# Fitting a nanobody to a monooxygenase surface

A surface that mixes charged, amide and hydrocarbon side chains poses a chemical problem: a binder must cover the greasy parts while offering partners to any polar groups it buries. Here the surface is formed by helices, strands and loops of an antibiotic biosynthesis monooxygenase from Rhodovarius, and the binder is a nanobody.

Target sequence: MPVLVLVELRLKPTKRQEIMASVPAFEAATRQEAGCLAFDVMYSSTDVDLMCSVGRWKDRMSAQAHQEADHTVAMIDVALEHGTDAPRFTVVDVG

Starting nanobody: QVQLVESGGGLVQAGGSLRLSCAASRRSFNVYDFAWFRQAPGKEREFVAKIYTFDGSTTYGDSVKGRFTISRDKGKNTVYLQMDSLKPEDTAVYYCAAQNLIYTGTSEERFKYWGQGTQVTVSS

Modelled complex:
Amino acid sequence: MPVLVLVELRLKPTKRQEIMASVPAFEAATRQEAGCLAFDVMYSSTDVDLMCSVGRWKDRMSAQAHQEADHTVAMIDVALEHGTDAPRFTVVDVG
Amino acid sequence: QVQLVESGGGLVQAGGSLRLSCAASRRSFNVYDFAWFRQAPGKEREFVAKIYTFDGSTTYGDSVKGRFTISRDKGKNTVYLQMDSLKPEDTAVYYCAAQNLIYTGTSEERFKYWGQGTQVTVSS
Repeated sequence: MPVLVLVELRLKPTKRQEIMASVPAFEAATRQEAGCLAFDVMYSSTDVDLMCSVGRWKDRMSAQAHQEADHTVAMIDVALEHGTDAPRFTVVDVG
Repeated sequence: QVQLVESGGGLVQAGGSLRLSCAASRRSFNVYDFAWFRQAPGKEREFVAKIYTFDGSTTYGDSVKGRFTISRDKGKNTVYLQMDSLKPEDTAVYYCAAQNLIYTGTSEERFKYWGQGTQVTVSS
């Protein structure tokens, strides 16, 4: 059953540009993953520090594999190293 | 995937203390939440404690609140369970478990990766 995964993350202003610069490569790598139906990183039009990713995955196993992918681990390591607020995960079964 | 190895189990007198350790593979440590479960002979596996990776918050099973403390050392890729005021009822095999960040809650079926377990025996 397909799933939607929304991840909301508040960027620290001092690290915003570094994280945002890495996003295009992260999106490209994620879209290459087996079971990735769609993946985009988006920003709030009124809150420059609010970033979210929306992924549509073939099934929960594909979404789980994404969380373990090297490019995802690298992005999470950067988020933790810079002391960003805890990301908020929302997972919805669709179909 | 993450590999988990528990240590620190043993025999202890009631009222005593033990600290369990769970070593996790470095490359996977930050993408999981970690928990301890336990299983006494003839009983179902029981949730003991969970620590959330991003904010460090913790939650505990009712039977261990106030006596057990879960913690982590990010630099050593290790999760700990400090067990104080031990009772004979705490006798069990203790398991370290890891849950992918897209899952929530404390139910056993939400944890995909498990260690082999370490025995804790509390004598009266």

All structures and outcomes here are computed, not measured. Numbering runs sequentially along each chain, without an antibody scheme, and residues belong to the binder unless marked as the target's. Each mutant is built on and compared with the baseline, the best design so far, and its swaps are kept only where stated.

## Phe34Met/Thr53Trp

What is the expected binding outcome of Phe34Met/Thr53Trp?

Prediction: Probably greatly diminished binding. Phe34 in CDR1 makes no lasting target contact, and Thr53 in CDR2 only grazes target Leu80. The mutant cannot be placed reliably on the target. Tryptophan may be too bulky here, but either swap could be responsible.

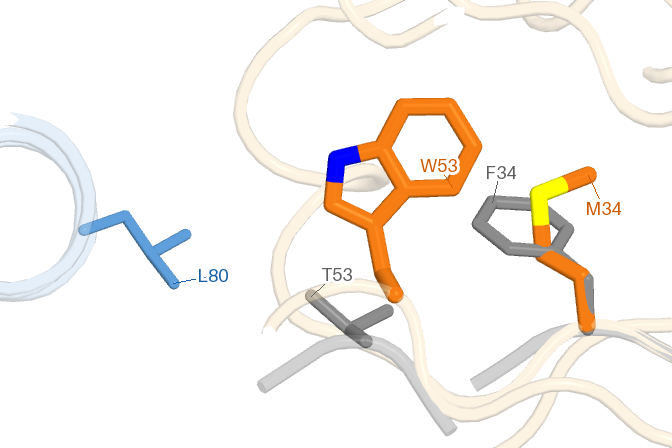
Thr53Trp/Phe34Met is laid onto the earlier pose near target Leu80, with old side chains gray, new ones orange and target residues blue. Each close-up shows one of several predicted models, with close polar atoms joined by dashes; the description keeps to bonds found in a majority of the models.

## Phe54Val/Leu101Ile

Is Phe54Val/Leu101Ile worse at binding than the baseline?

Prediction: Yes, worse. Phe54 in CDR2 covers target Ile76, Leu80, Ala86 and Pro87, while Leu101 in CDR3 rests on target Phe89. No dependable pose emerges. Both replacements are hydrophobic, so the loss may reflect reach and shape.

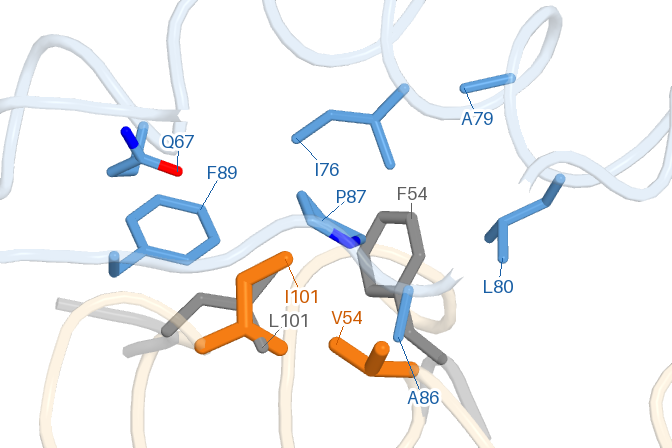
Phe54Val/Leu101Ile is laid onto the earlier pose near target Ile76, Leu80, Pro87 and Phe89.

## Tyr32Val/Ile102Val

Is Tyr32Val/Ile102Val better, worse or the same as the baseline for binding?

Prediction: Much worse. Tyr32 in CDR1 touches and hydrogen-bonds to target Glu68, and Ile102 in CDR3 nestles among target Ala63, Gln64, Gln67 and Phe89. The mutant's placement is uncertain. Valine shortens both side chains and cannot replace tyrosine's hydroxyl.

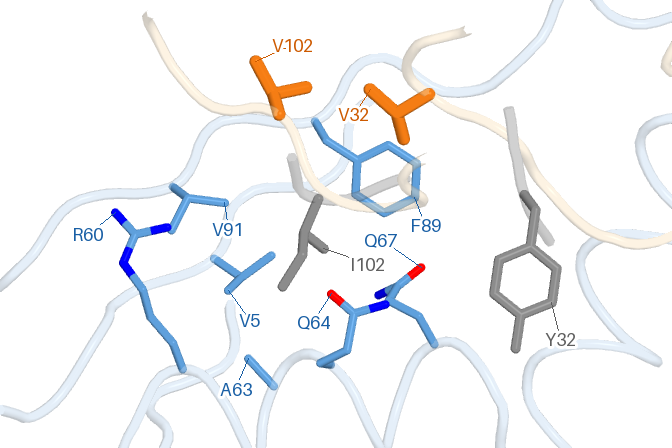
Ile102Val/Tyr32Val is shown with target Ala63, Gln64, Gln67 and Phe89.

## Leu101Asp/Tyr103His

Following Leu101Asp/Tyr103His, how does the binder compare with the baseline?

Prediction: It binds far worse. Leu101 lies against target Phe89, and Tyr103 in CDR3 against target Gln64, but the mutant finds no reliable pose. A carboxylate beside a phenyl ring is plausibly costly, though the histidine may contribute.

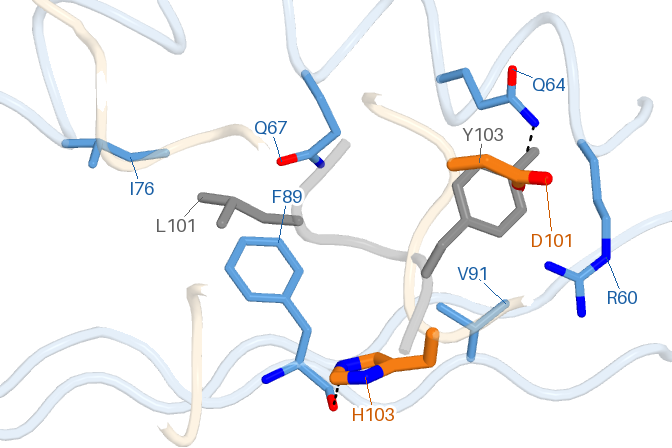
Tyr103His/Leu101Asp is shown with target Arg60, Gln64 and Phe89.

## Thr53Ala/Tyr103Glu

How does Thr53Ala/Tyr103Glu alter recognition of the target?

Prediction: Recognition is essentially unchanged. Ala53 gives up a faint touch on target Leu80, and Glu103 trades packing on target Gln64 for a salt bridge with target Arg60. Ile102 gains target Val91, and Arg110 no longer sits close to that arginine. Gains and losses may cancel, and the baseline stands.

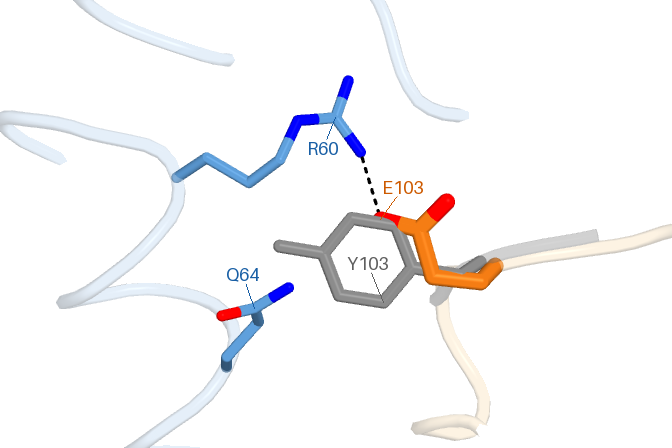
Tyr103Glu is shown with target Arg60 and Gln64.

## Arg27Trp/Thr53Phe

What binding outcome is expected of Arg27Trp/Thr53Phe?

Prediction: Probably much weaker binding. Arg27 in CDR1 and Thr53 only brush target Val73 and Leu80, respectively, yet the mutant has no trustworthy pose. Since alanine at 53 is tolerated and both mutants with a ring there fare badly, space may be limited.

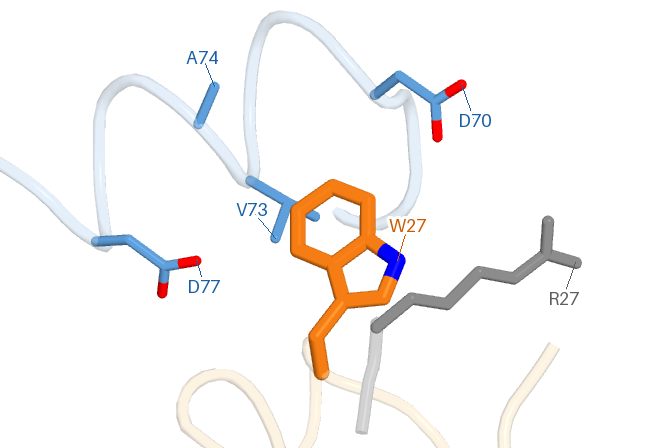
Arg27Trp is shown with target Asp70, Val73 and Asp77.

## Arg27Asn/Tyr103Ile

Does Arg27Asn/Tyr103Ile bind worse than the baseline?

Prediction: Yes, worse. The swaps remove a positive charge near target Val73 and the ring lying on target Gln64. With no reliable model of the complex, contacts cannot show which matters more.

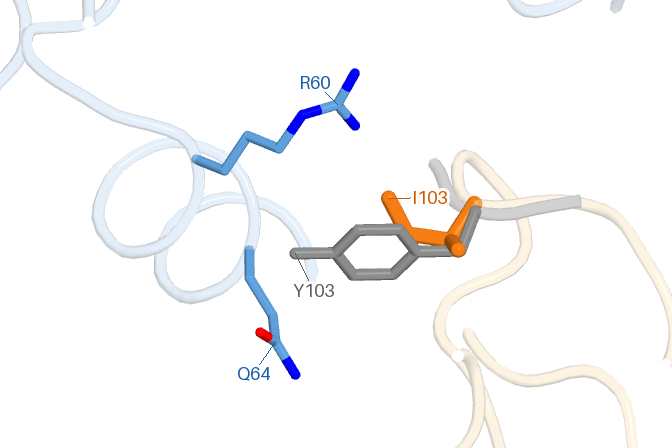
Tyr103Ile is laid onto the earlier pose near target Arg60 and Gln64.

## Tyr32Thr/Tyr103Ser

For binding, is Tyr32Thr/Tyr103Ser better, worse or the same?

Prediction: Far worse. The tyrosines meet target Glu68 and Gln64, respectively, and without them the pose is unresolved. Threonine and serine keep a hydroxyl, but probably lack the length and surface to stand in for the rings.

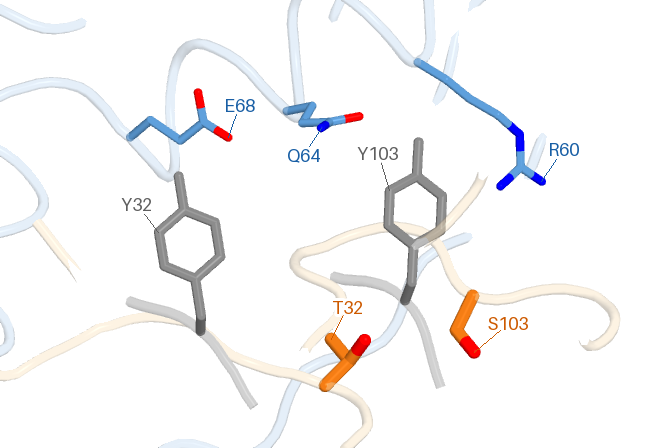
Tyr103Ser/Tyr32Thr is shown with target Arg60, Gln64 and Glu68.

## Arg110Glu/Lys112Gln

After Arg110Glu/Lys112Gln, how does binding compare with the baseline?

Prediction: It binds far better. Arg110 in CDR3 sits near target Arg60, like charge against like, whereas Glu110 makes no steady contact. Gln112 keeps the lysine's packing on target Gln64, and Asn100 gains a hydrogen bond to target Glu68.

Reduced positive charge plausibly helps, although Thr53Ala/Tyr103Glu also separates the arginines with no net gain. Neither swap is tested alone, and both enter the baseline.

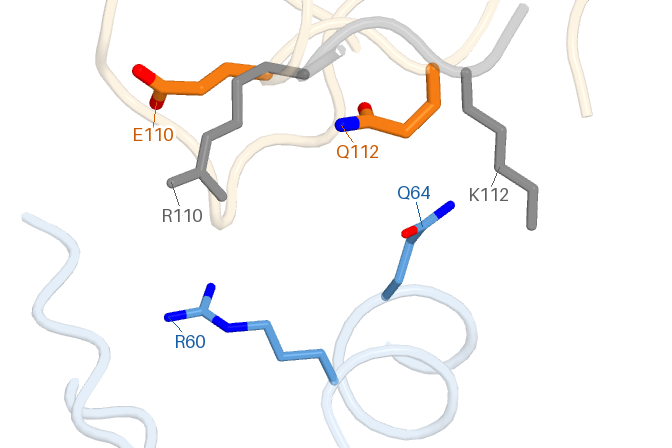
Lys112Gln/Arg110Glu is shown with target Arg60 and Gln64.

## Phe29Leu/Val31His

How does Phe29Leu/Val31His change recognition?

Prediction: Recognition improves. In CDR1, position 29 stays out of contact, while His31 keeps valine's packing on target Val73 and Ile76 and adds a hydrogen bond to target Asp77, which Asn30 relinquishes. Arg27 now rests on target Val73 and bonds to the backbone of target Glu68, as Gln1 loses its bond to that glutamate.

Histidine may suit this border between hydrocarbon and acid, though Leu29 could also help. Both swaps are carried forward.

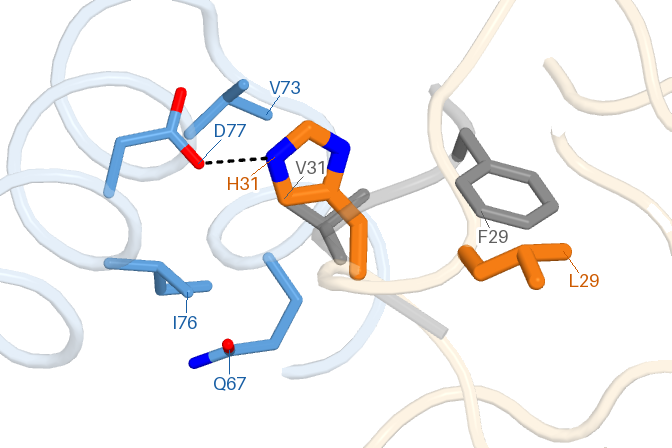
Val31His/Phe29Leu is shown with target Val73, Ile76 and Asp77.

## His31Val/Asn100Ala

What is the likely binding outcome of His31Val/Asn100Ala?

Prediction: Probably sharply diminished binding. Val31 gains a backbone hydrogen bond to target Gln67 but cedes target Asp77 to Asn30, and Arg27 loses its contacts. In CDR3, Ala100 still touches target Gln64 but lacks asparagine's bond to that residue's backbone and its packing on target Gln67. Both losses may count.

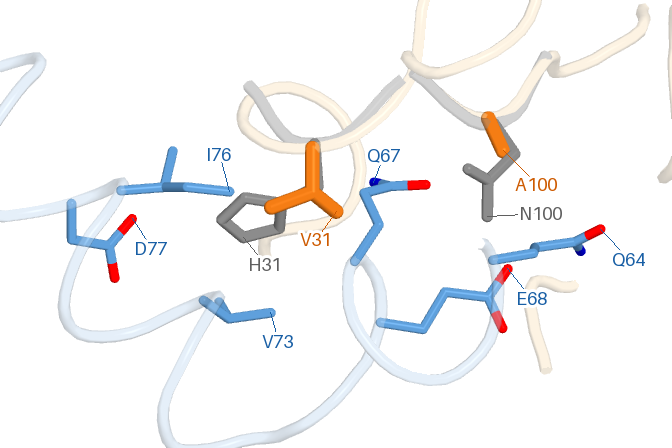
His31Val/Asn100Ala is shown with target Gln64, Gln67, Val73 and Asp77.

## Asn30Ile/Ile102Pro

Is Asn30Ile/Ile102Pro a weaker binder than the baseline?

Prediction: Yes, much weaker. Position 30 still touches target Leu80, but Pro102 exchanges target Ala63, Gln64, Gln67 and Val91 for Phe89. The pose shifts, Leu101 takes over much of the vacated surface, and Tyr103 loses a hydrogen bond to target Gln64. Proline's constrained backbone may reshape CDR3.

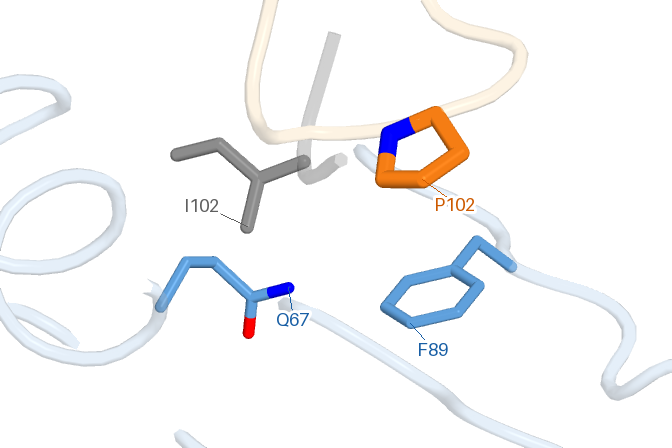
Ile102Pro is shown near target Gln67 and Phe89, with the old binder laid onto the new pose.

## Phe54Leu/Asn100Gln

Does Phe54Leu/Asn100Gln bind better, worse or the same?

Prediction: Much worse. Leu54 keeps target Ala86 and Pro87 but lets go of target Ile76, Leu80 and Phe89. Gln100 preserves asparagine's contacts and adds a hydrogen bond to target Glu68, while Gln112 leaves target Gln64. The reduced hydrophobic cover seems the likelier cause.

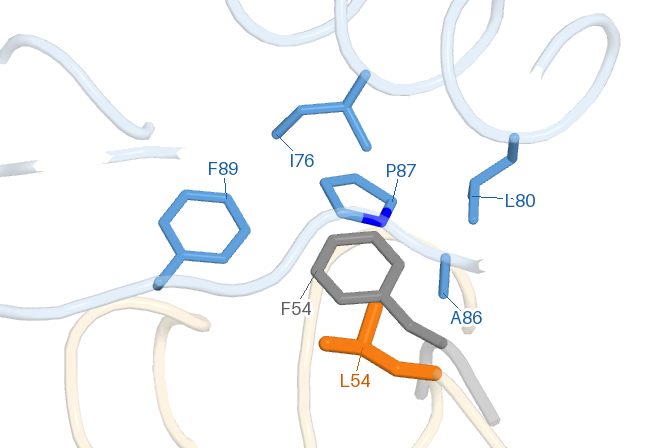
Phe54Leu is shown with target Ile76, Leu80, Ala86, Pro87 and Phe89.

## Phe34Met/Thr104Ser

With Phe34Met/Thr104Ser, how does the binder compare with the baseline?

Prediction: It binds better. Neither position, in CDR1 and CDR3 respectively, steadily touches the target before or after. Arg27 even loses target Asp70 and Val73, and Phe54 loses target Phe89, so contacts do not explain the gain.

Both swaps join the baseline. Tolerance of Met34 here points toward Trp53 as the first mutant's problem, although the backgrounds differ.

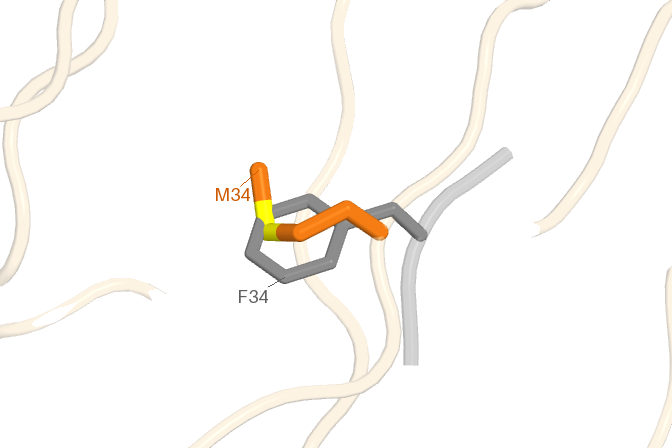
Phe34Met is shown with no target residue close enough to be drawn.

## Ile102Phe/Tyr113Phe

How does Ile102Phe/Tyr113Phe affect recognition?

Prediction: Recognition worsens greatly. Phe102 reaches target Arg60 and Val91 but leaves target Gln67. Phe113 in CDR3 still touches target Glu68 but, lacking a hydroxyl, cannot hydrogen-bond to it. New contacts from Arg27, Phe54 and Asn100 apparently fail to compensate.

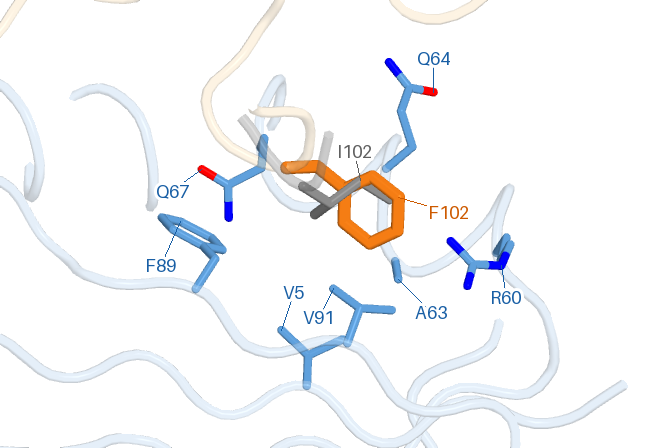
Ile102Phe is shown with target Arg60, Ala63, Gln64, Gln67 and Val91.

## Asn100Ser/Leu101Asp

What outcome is expected for binding with Asn100Ser/Leu101Asp?

Prediction: Probably greatly reduced binding. Ser100 hydrogen-bonds to target Gln64 but loses asparagine's packing there and on target Gln67. Asp101 remains against target Phe89, where shedding water from its charge is probably costly. Arg27 and Tyr103 also lose hydrogen bonds, and Phe54 slips off target Ile76.

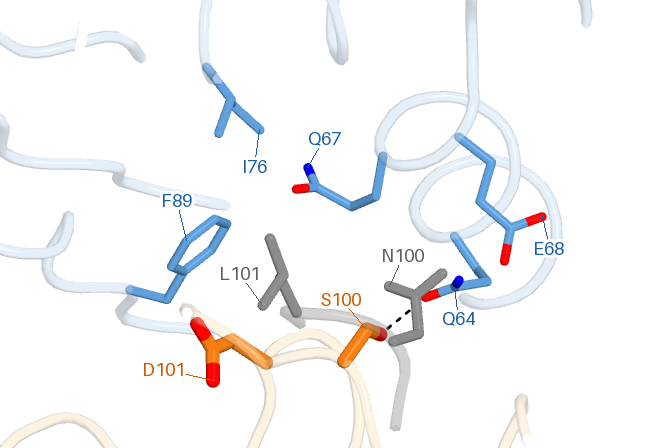
Asn100Ser/Leu101Asp is shown with target Gln64, Gln67 and Phe89.

## Leu101Phe/Tyr113Phe

Is binding by Leu101Phe/Tyr113Phe worse than the baseline's?

Prediction: Yes, worse. Phe101 keeps target Phe89 and adds target Ile76, and Arg27 pairs with target Asp70, but Phe113 again forfeits the hydrogen bond to target Glu68. That shared loss suggests the hydroxyl matters, although it is never removed alone.

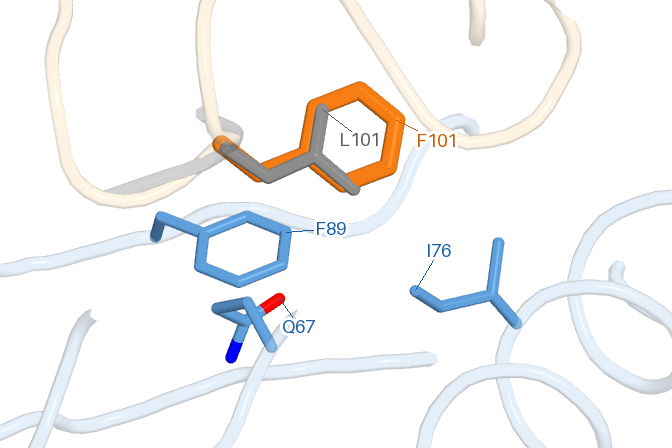
Leu101Phe is shown with target Gln67, Ile76 and Phe89.

## Tyr103Ala/Tyr113Arg

Is Tyr103Ala/Tyr113Arg a better, worse or equal binder?

Prediction: Far worse. Ala103 abandons tyrosine's packing on target Arg60 and Gln64 and its hydrogen bond to the latter. Arg113 makes no lasting contact with target Glu68, despite their opposite charges, and Asn100 loses target Gln64. Charge seems a poor substitute for a well-placed ring.

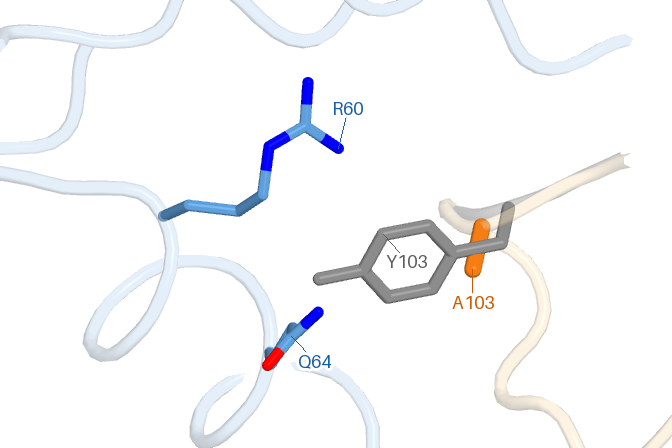
Tyr103Ala is shown with target Arg60 and Gln64.

## Phe54Met/Leu101Tyr

Following Phe54Met/Leu101Tyr, how does binding compare with the baseline?

Prediction: It binds far worse. Met54 touches target Pro87 and Phe89 but releases target Ile76, Leu80 and Ala86, while Tyr101 simply keeps target Phe89. Arg27 and Ile102 gain contacts, yet a flexible chain probably covers this patch less well than a phenyl ring.

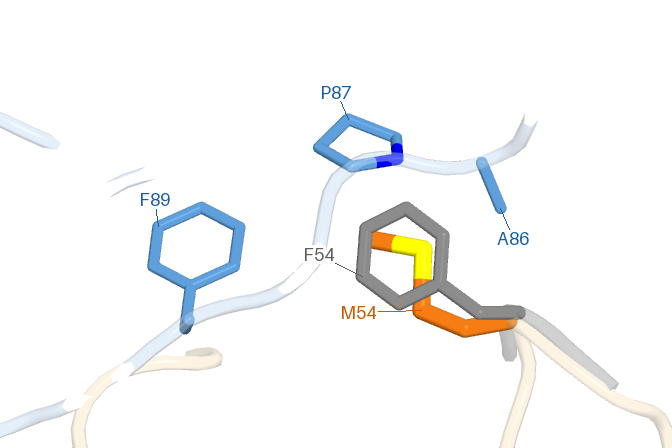
Phe54Met is shown near target Ala86, Pro87 and Phe89, with the old binder laid onto the new pose.

## What this target wants from a binder

The best design carries Phe29Leu/Val31His/Phe34Met/Thr104Ser/Arg110Glu/Lys112Gln. It has a confidently modelled interface and is predicted to bind far better than the start.

Final nanobody: QVQLVESGGGLVQAGGSLRLSCAASRRSLNHYDMAWFRQAPGKEREFVAKIYTFDGSTTYGDSVKGRFTISRDKGKNTVYLQMDSLKPEDTAVYYCAAQNLIYSGTSEEEFQYWGQGTQVTVSS

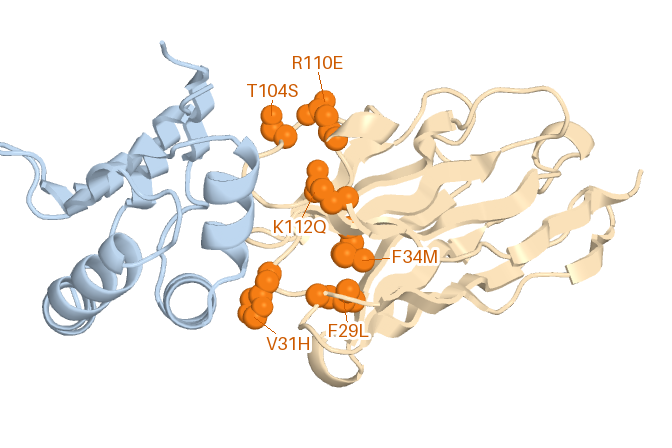
The final complex shows the target in pale blue and the binder in pale orange, with side chains that differ from the start as orange spheres.

Because the swaps come in pairs, preferences at single positions are inferences. On the hydrophobic side, the predictions favor a phenyl ring at 54 across target Ile76, Leu80, Ala86 and Pro87, and leucine at 101 against target Phe89. Histidine at 31 both covers target Val73 and Ile76 and bonds to target Asp77.

Around target Gln64 and Gln67, they favor asparagine at 100 and isoleucine at 102, with tyrosine at 103 spanning target Arg60 and Gln64; glutamate there appears tolerable. Target Glu68 is best served by tyrosines at 32 and 113.

The predictions argue against rings at 53, smaller or flexible replacements at 54, aspartate at 101 and proline at 102. They also favor avoiding positive charge near target Arg60, with glutamate at 110 and neutral glutamine at 112.